Target, an MDMPI C-terminal domain-containing protein from Actinomycetes: MLNEAVVHGFDAANAADRPADLDADIAAALISNHLAMLTSPTWEMQRPASAHAIRGTGQTLQWLATDTADDAGAWFVEQRPDGATWQPTTQQADVTVTGPARSLLLTLTRRLPLTDREATDISVDGDTDLAQHWLDNTAHVSG

Starting design, a 74-residue minibinder: SAERILRELAELLLEYARFFLEQFAPRFPENRNGGGGSPDTDEEFEEYLSDFVEFFKNLVQIFLRLWRRIRERD

The site is largely helical and includes target residues Asp25 to Met37, Pro41 to Arg47, Leu105 to Arg111, and Val141. The binder presents two helices joined by a loop. All structures and outcomes are computational predictions, judged at the interface rather than measured. Each mutant is compared with the template, the best design up to that point.

Relative to the template, Ala2Tyr with Leu12Asn is predicted to make a far poorer binder. In the first helix, Ala2 has no steady contact, while Leu12 rests against target Thr109. The mutant cannot be placed confidently, so neither the added bulk nor the added polarity can be singled out.

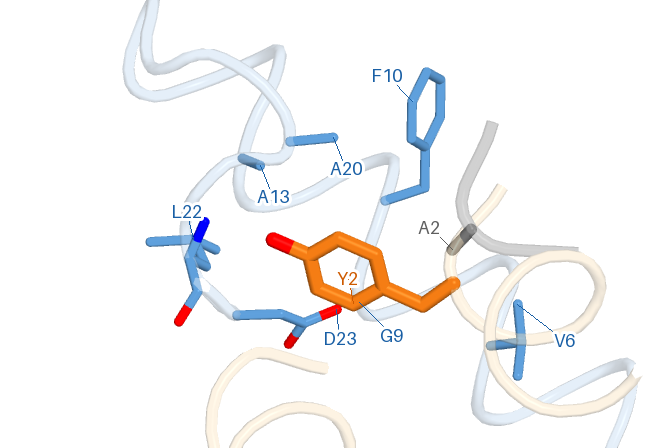
Ala2Tyr, overlaid on the template's pose near target Phe10, Ala13 and Leu22, with the old side chain gray, the new one orange and target residues blue. In every panel, a dashed line is a polar contact in that particular model; some don't hold up in repeat predictions, and the text doesn't count them.

Phe55Leu with Asn58Leu leaves the predicted hold on the target much looser. In the second helix, Phe55 covers target Asn33 and Met37 and makes a backbone hydrogen bond with Asn33, which binder Asn58 only grazes. No reliable pose emerges, perhaps because leucine covers less than the ring.

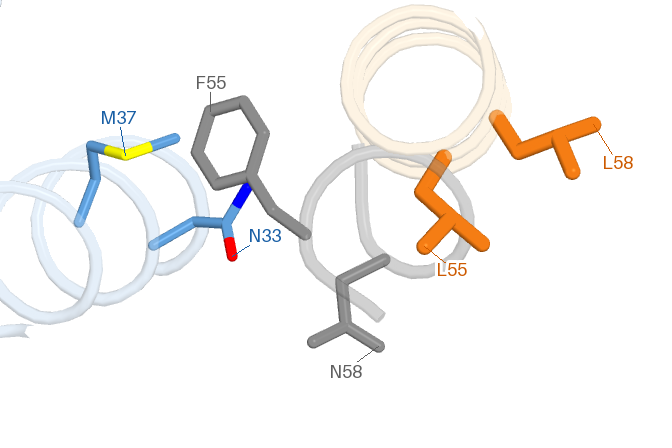
Phe55Leu and Asn58Leu, overlaid on the template's pose beside target Asn33 and Met37.

Predicted binding with Gln23Leu improves greatly. Gln23, in the first helix, lies against target Gln46 and hydrogen-bonds to it, whereas leucine only brushes target Met45 and Gln46. Elsewhere, binder Tyr16 settles against target His34, Arg69 against target Ile26, and Arg73 bonds to the backbone of target Pro19. The local contacts do not explain the gain, which may reflect better overall seating. This mutant becomes the template.

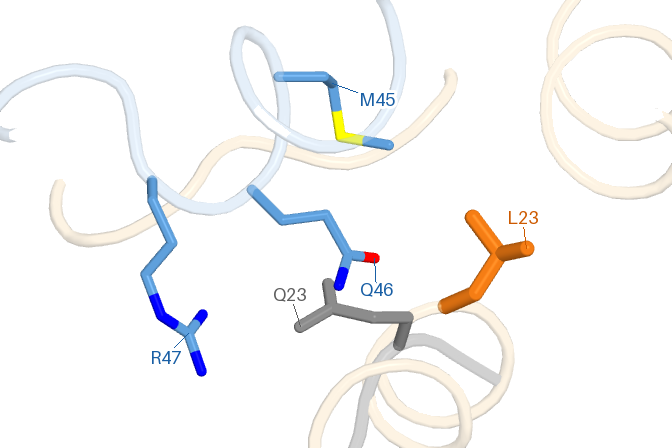
Gln23Leu beside target Met45, Gln46 and Arg47.

Phe55Gln with Ile62Leu is likely a large setback. The pair removes the ring over target Asn33 and Met37 and reshapes the side chain that meets target Ala29 and Leu30. With no dependable pose, their effects cannot be separated.

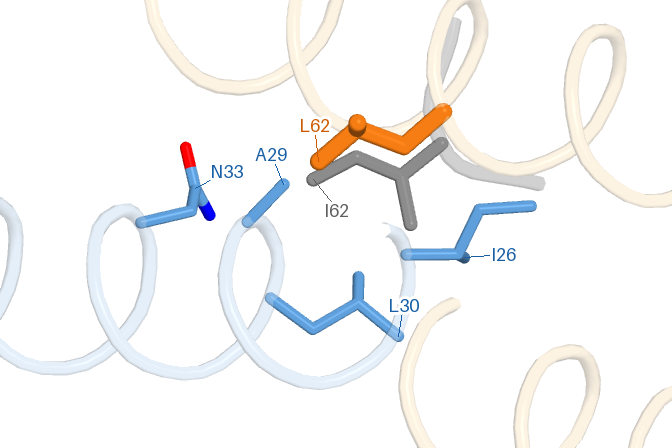
Ile62Leu near target Ile26, Ala29, Leu30 and Asn33.

For Arg69Tyr, the prediction is a loss of affinity. Late in the second helix, Arg69 forms salt bridges with target Asp23 and Asp25 and touches Ile26. Tyrosine still reaches target Asp23 and Ile26 but is uncharged, suggesting that this acidic patch prefers a cation.

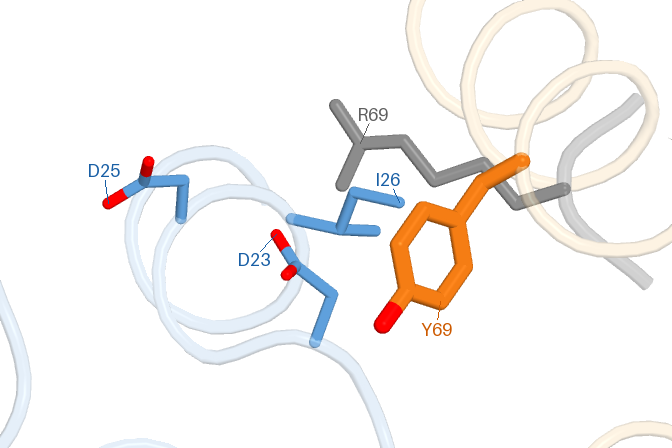
Arg69Tyr beside target Asp23, Asp25 and Ile26.

Relative to the template, Tyr48His with Asp51Phe is predicted to make a better binder. Early in the second helix, His48 keeps the tyrosine's contacts with target Pro41, Thr42 and Met45 and adds a hydrogen bond to Thr42. Phe51 gives up the aspartate's hydrogen bonds to target Thr42 but spreads across Met37, Ser40 and Thr42. The pair plausibly buries more nonpolar surface while retaining a polar partner for the threonine. Both replacements enter the template.

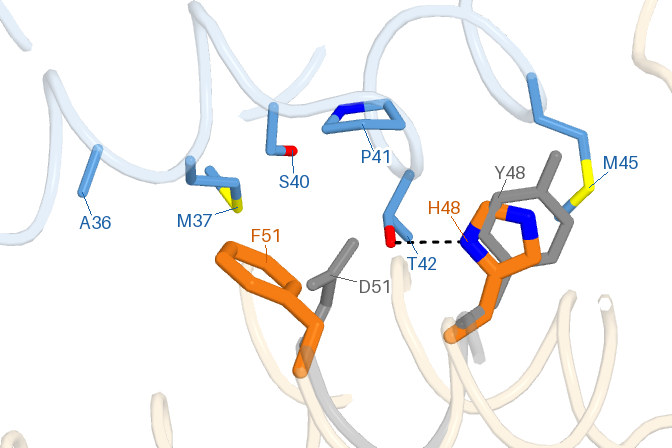
Tyr48His and Asp51Phe near target Met37, Ser40, Pro41, Thr42 and Met45.

Tyr16Lys leaves the modelled hold looser. Tyr16, in the first helix, hydrogen-bonds to target His34 and lies against His34, Met37 and Val141. Lysine bonds to target Asn33 and His34 and still touches Met37, but loses Val141, while binder Phe51 leaves target Met37. Extra hydrogen bonding apparently cannot replace the ring's fit.

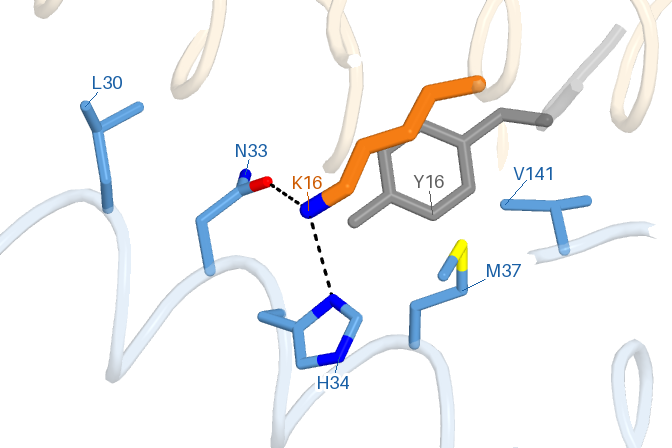
Tyr16Lys among target Asn33, His34, Met37 and Val141.

Computed binding with Ala2Arg and Leu59Arg worsens. Position 2 stays without a steady contact. Leu59, in the second helix, skims target Leu30 and Asn33, and arginine there hydrogen-bonds to Asn33. However, the binder shifts, parting its Leu12 from target Thr109 and its Glu15 from target Arg111. A long, charged side chain at 59 may be hard to accommodate.

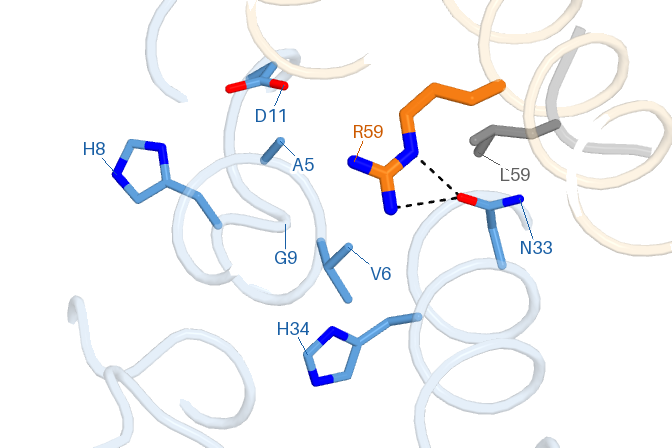
Leu59Arg with target Asn33, His34 and residues from Ala5 to Asp11.

Gly37Leu with Pro39Val is likely a wash. Neither loop position has a steady contact in this template, and both new side chains reach target Met45. Binder Glu15 meanwhile loses target Val141 and His48 loses target Pro41, possibly offsetting any benefit. The template is retained.

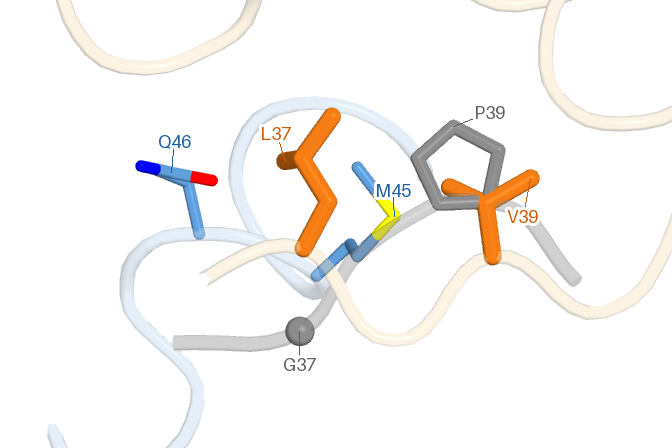
Gly37Leu and Pro39Val near target Met45 and Gln46, with the old binder overlaid on the new pose.

For Glu15His with Tyr16Met, the prediction is a large loss of affinity. The salt bridge from Glu15 to target Arg111 and the hydrogen bond from Tyr16 to target His34 both disappear. The first helix moves toward the target's N-terminus, where His15 meets target Glu4 and His8 and Met16 meets target Ala5, while binder Phe19 leaves target Trp43 and Arg47. The original pair probably helps position this helix.

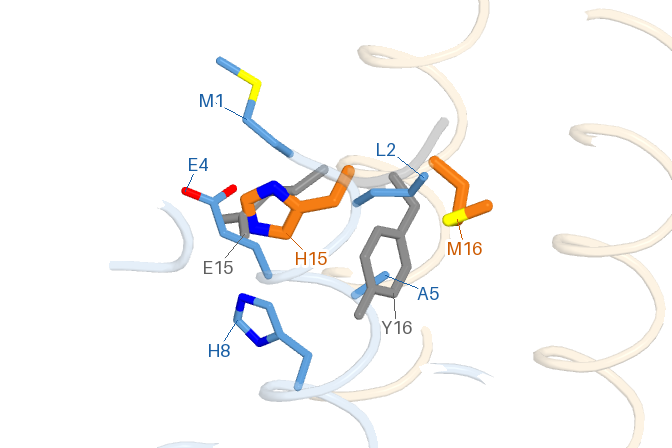
Glu15His and Tyr16Met near target Glu4, Ala5 and His8, with the old binder overlaid on the new pose.

Relative to the template, Leu9Val with Glu15Asp is predicted to make an equivalent binder. Valine still touches target Leu30, and aspartate keeps the salt bridge to target Arg111 and the contact with Ser142, though not Val141. Shortening seems tolerable when the chemistry is preserved. Neither replacement is kept.

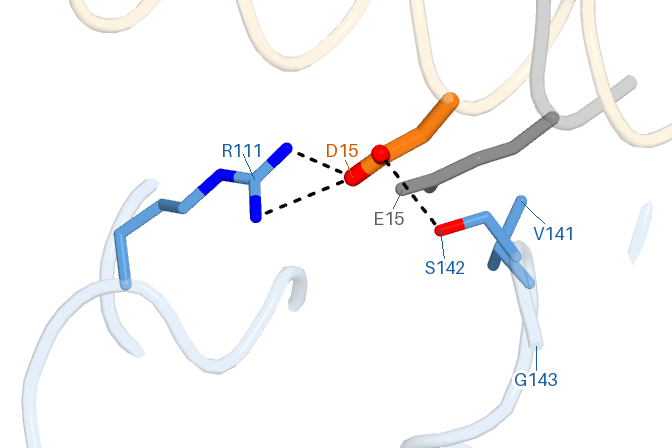
Glu15Asp beside target Arg111, Val141 and Ser142.

Glu8Phe with Phe52Tyr leaves the predicted hold tighter. In the first helix, Glu8 touches target Leu106 and Arg111; phenylalanine extends this to Leu105 and Thr109, a good chemical match for a largely nonpolar patch. Binder Glu11 gains a salt bridge to target Arg111, although Leu12 loses target Thr109. In the second helix, Phe52 has no steady contact, whereas tyrosine meets target Met37 and Thr42 and hydrogen-bonds to Gln46. Either replacement may contribute, and both join the template.

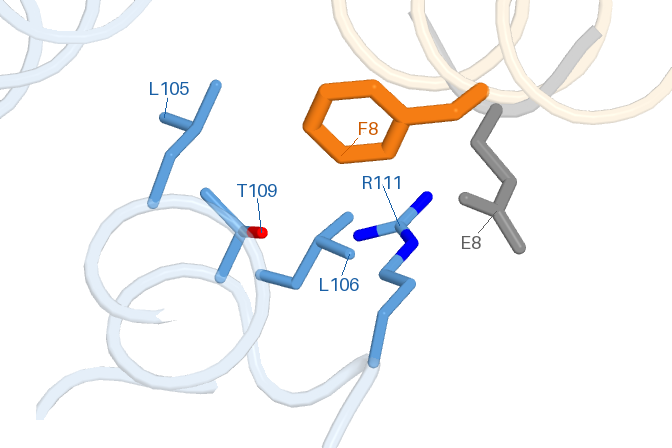
Glu8Phe against target Leu105, Leu106, Thr109 and Arg111.

Predicted binding with Ile5Thr and Phe19Leu holds. In the first helix, threonine keeps the isoleucine's contact with target Leu22 and adds Pro19. Leucine retains most of the phenylalanine's contacts, including target Met37, Trp43 and Arg47, so an aliphatic side chain appears sufficient. The template stands.

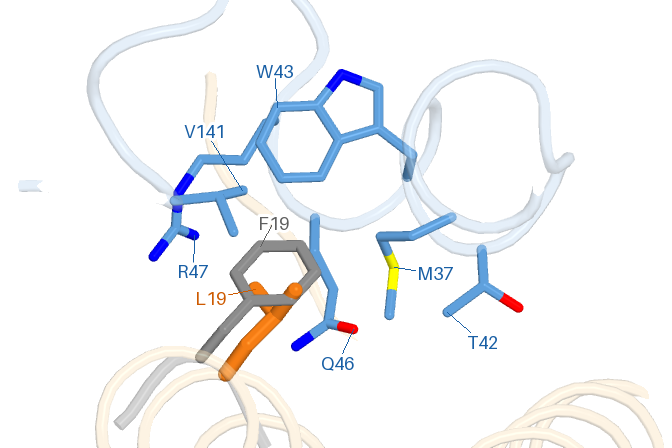
Phe19Leu among target Met37, Trp43, Gln46 and Arg47.

Glu11Leu with Phe55Gln is likely a large setback. Leucine cannot form the salt bridge to target Arg111 and only grazes target Ala13. Glutamine bonds to the backbone of target Asn33 but no longer covers Met37. Binder Ile5 also leaves target Leu22, and Phe8 leaves target Leu105 and Leu106, suggesting that the first helix is unseated.

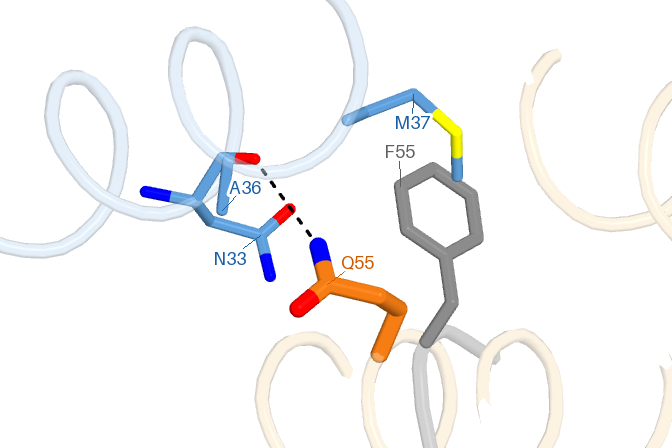
Phe55Gln beside target Asn33, Ala36 and Met37.

For Ile5Thr with Phe55Gln, the prediction is a loss of affinity. Threonine again touches target Pro19 and Leu22, while glutamine keeps target Met37 but loses Asn33. Hydrogen bonds from binder Tyr16 to target His34 and from Tyr52 to target Gln46 also go. Since Ile5Thr is tolerated alongside Phe19Leu, Phe55Gln is the likelier cause.

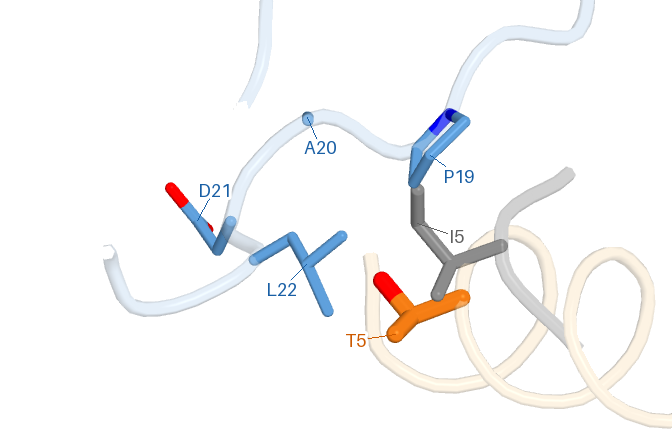
Ile5Thr near target Pro19 and Leu22, with the old binder overlaid on the new pose.

Relative to the template, Arg65Met is predicted to make an equivalent binder. Both side chains lie against target Ile26 from the second helix, suggesting that arginine contributes through its hydrocarbon stem rather than its charge. The replacement is not adopted.

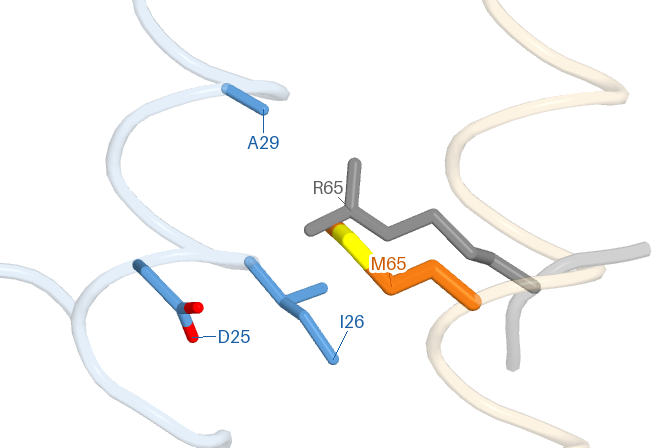
Arg65Met near target Asp25, Ile26 and Ala29.

Ala17Arg with Phe55Gln leaves the computed hold much looser. Position 17, in the first helix, makes no steady contact before or after. Glutamine trades the ring's cover of target Asn33 and Met37 for a bond to the Asn33 backbone, and the pose shifts, pulling binder Ile5 and Phe8 off their target leucines. Every mutant lacking Phe55 fares worse, although none changes it alone.

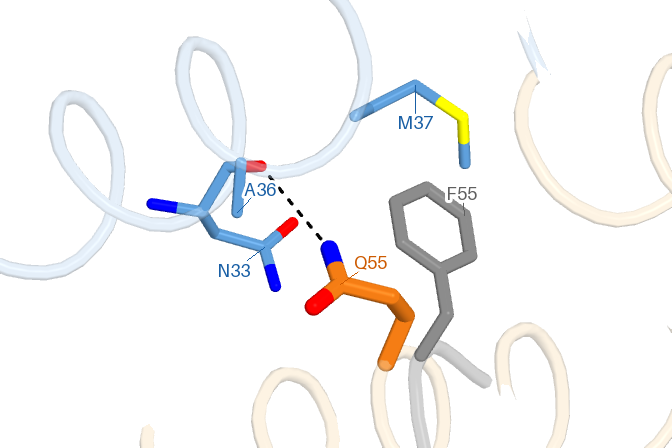
Phe55Gln near target Asn33, Ala36 and Met37.

The best design carries Glu8Phe, Gln23Leu, Tyr48His, Asp51Phe and Phe52Tyr. It has a confidently modelled interface and is predicted to bind far better than the starting design.

Final design: SAERILRFLAELLLEYARFFLELFAPRFPENRNGGGGSPDTDEEFEEHLSFYVEFFKNLVQIFLRLWRRIRERD

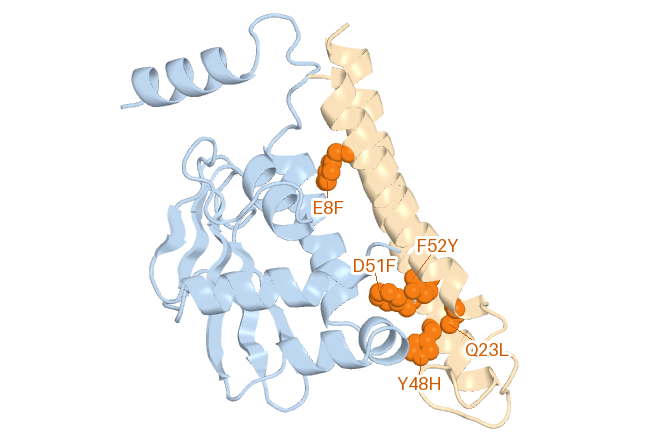
The final complex, with the target pale blue, the binder pale orange and side chains that differ from the start as orange spheres.

Overall, the predictions favor aromatic cover around target Met37, supplied by binder Phe55, Tyr16, Phe51 and Tyr52, with Tyr16 hydrogen-bonding to target His34, Tyr52 to target Gln46, and His48 to target Thr42. They favor leucine over glutamine at binder position 23 and a hydrophobic side chain at 19, where leucine appears to serve as well as phenylalanine. Phe8 suits the patch at target Leu105 and Leu106, although it improves the design only as part of a pair. Charges are best kept complementary, with acidic residues at binder positions 11 and 15 facing target Arg111, and arginine at 69 facing target Asp23 and Asp25. Binder positions 5, 9, 37, 39 and 65 appear more tolerant. The predictions argue against removing the rings at 16 and 55, even for new hydrogen bonds, against neutralizing those charges, and, less certainly, against asparagine at 12 or arginine at 59.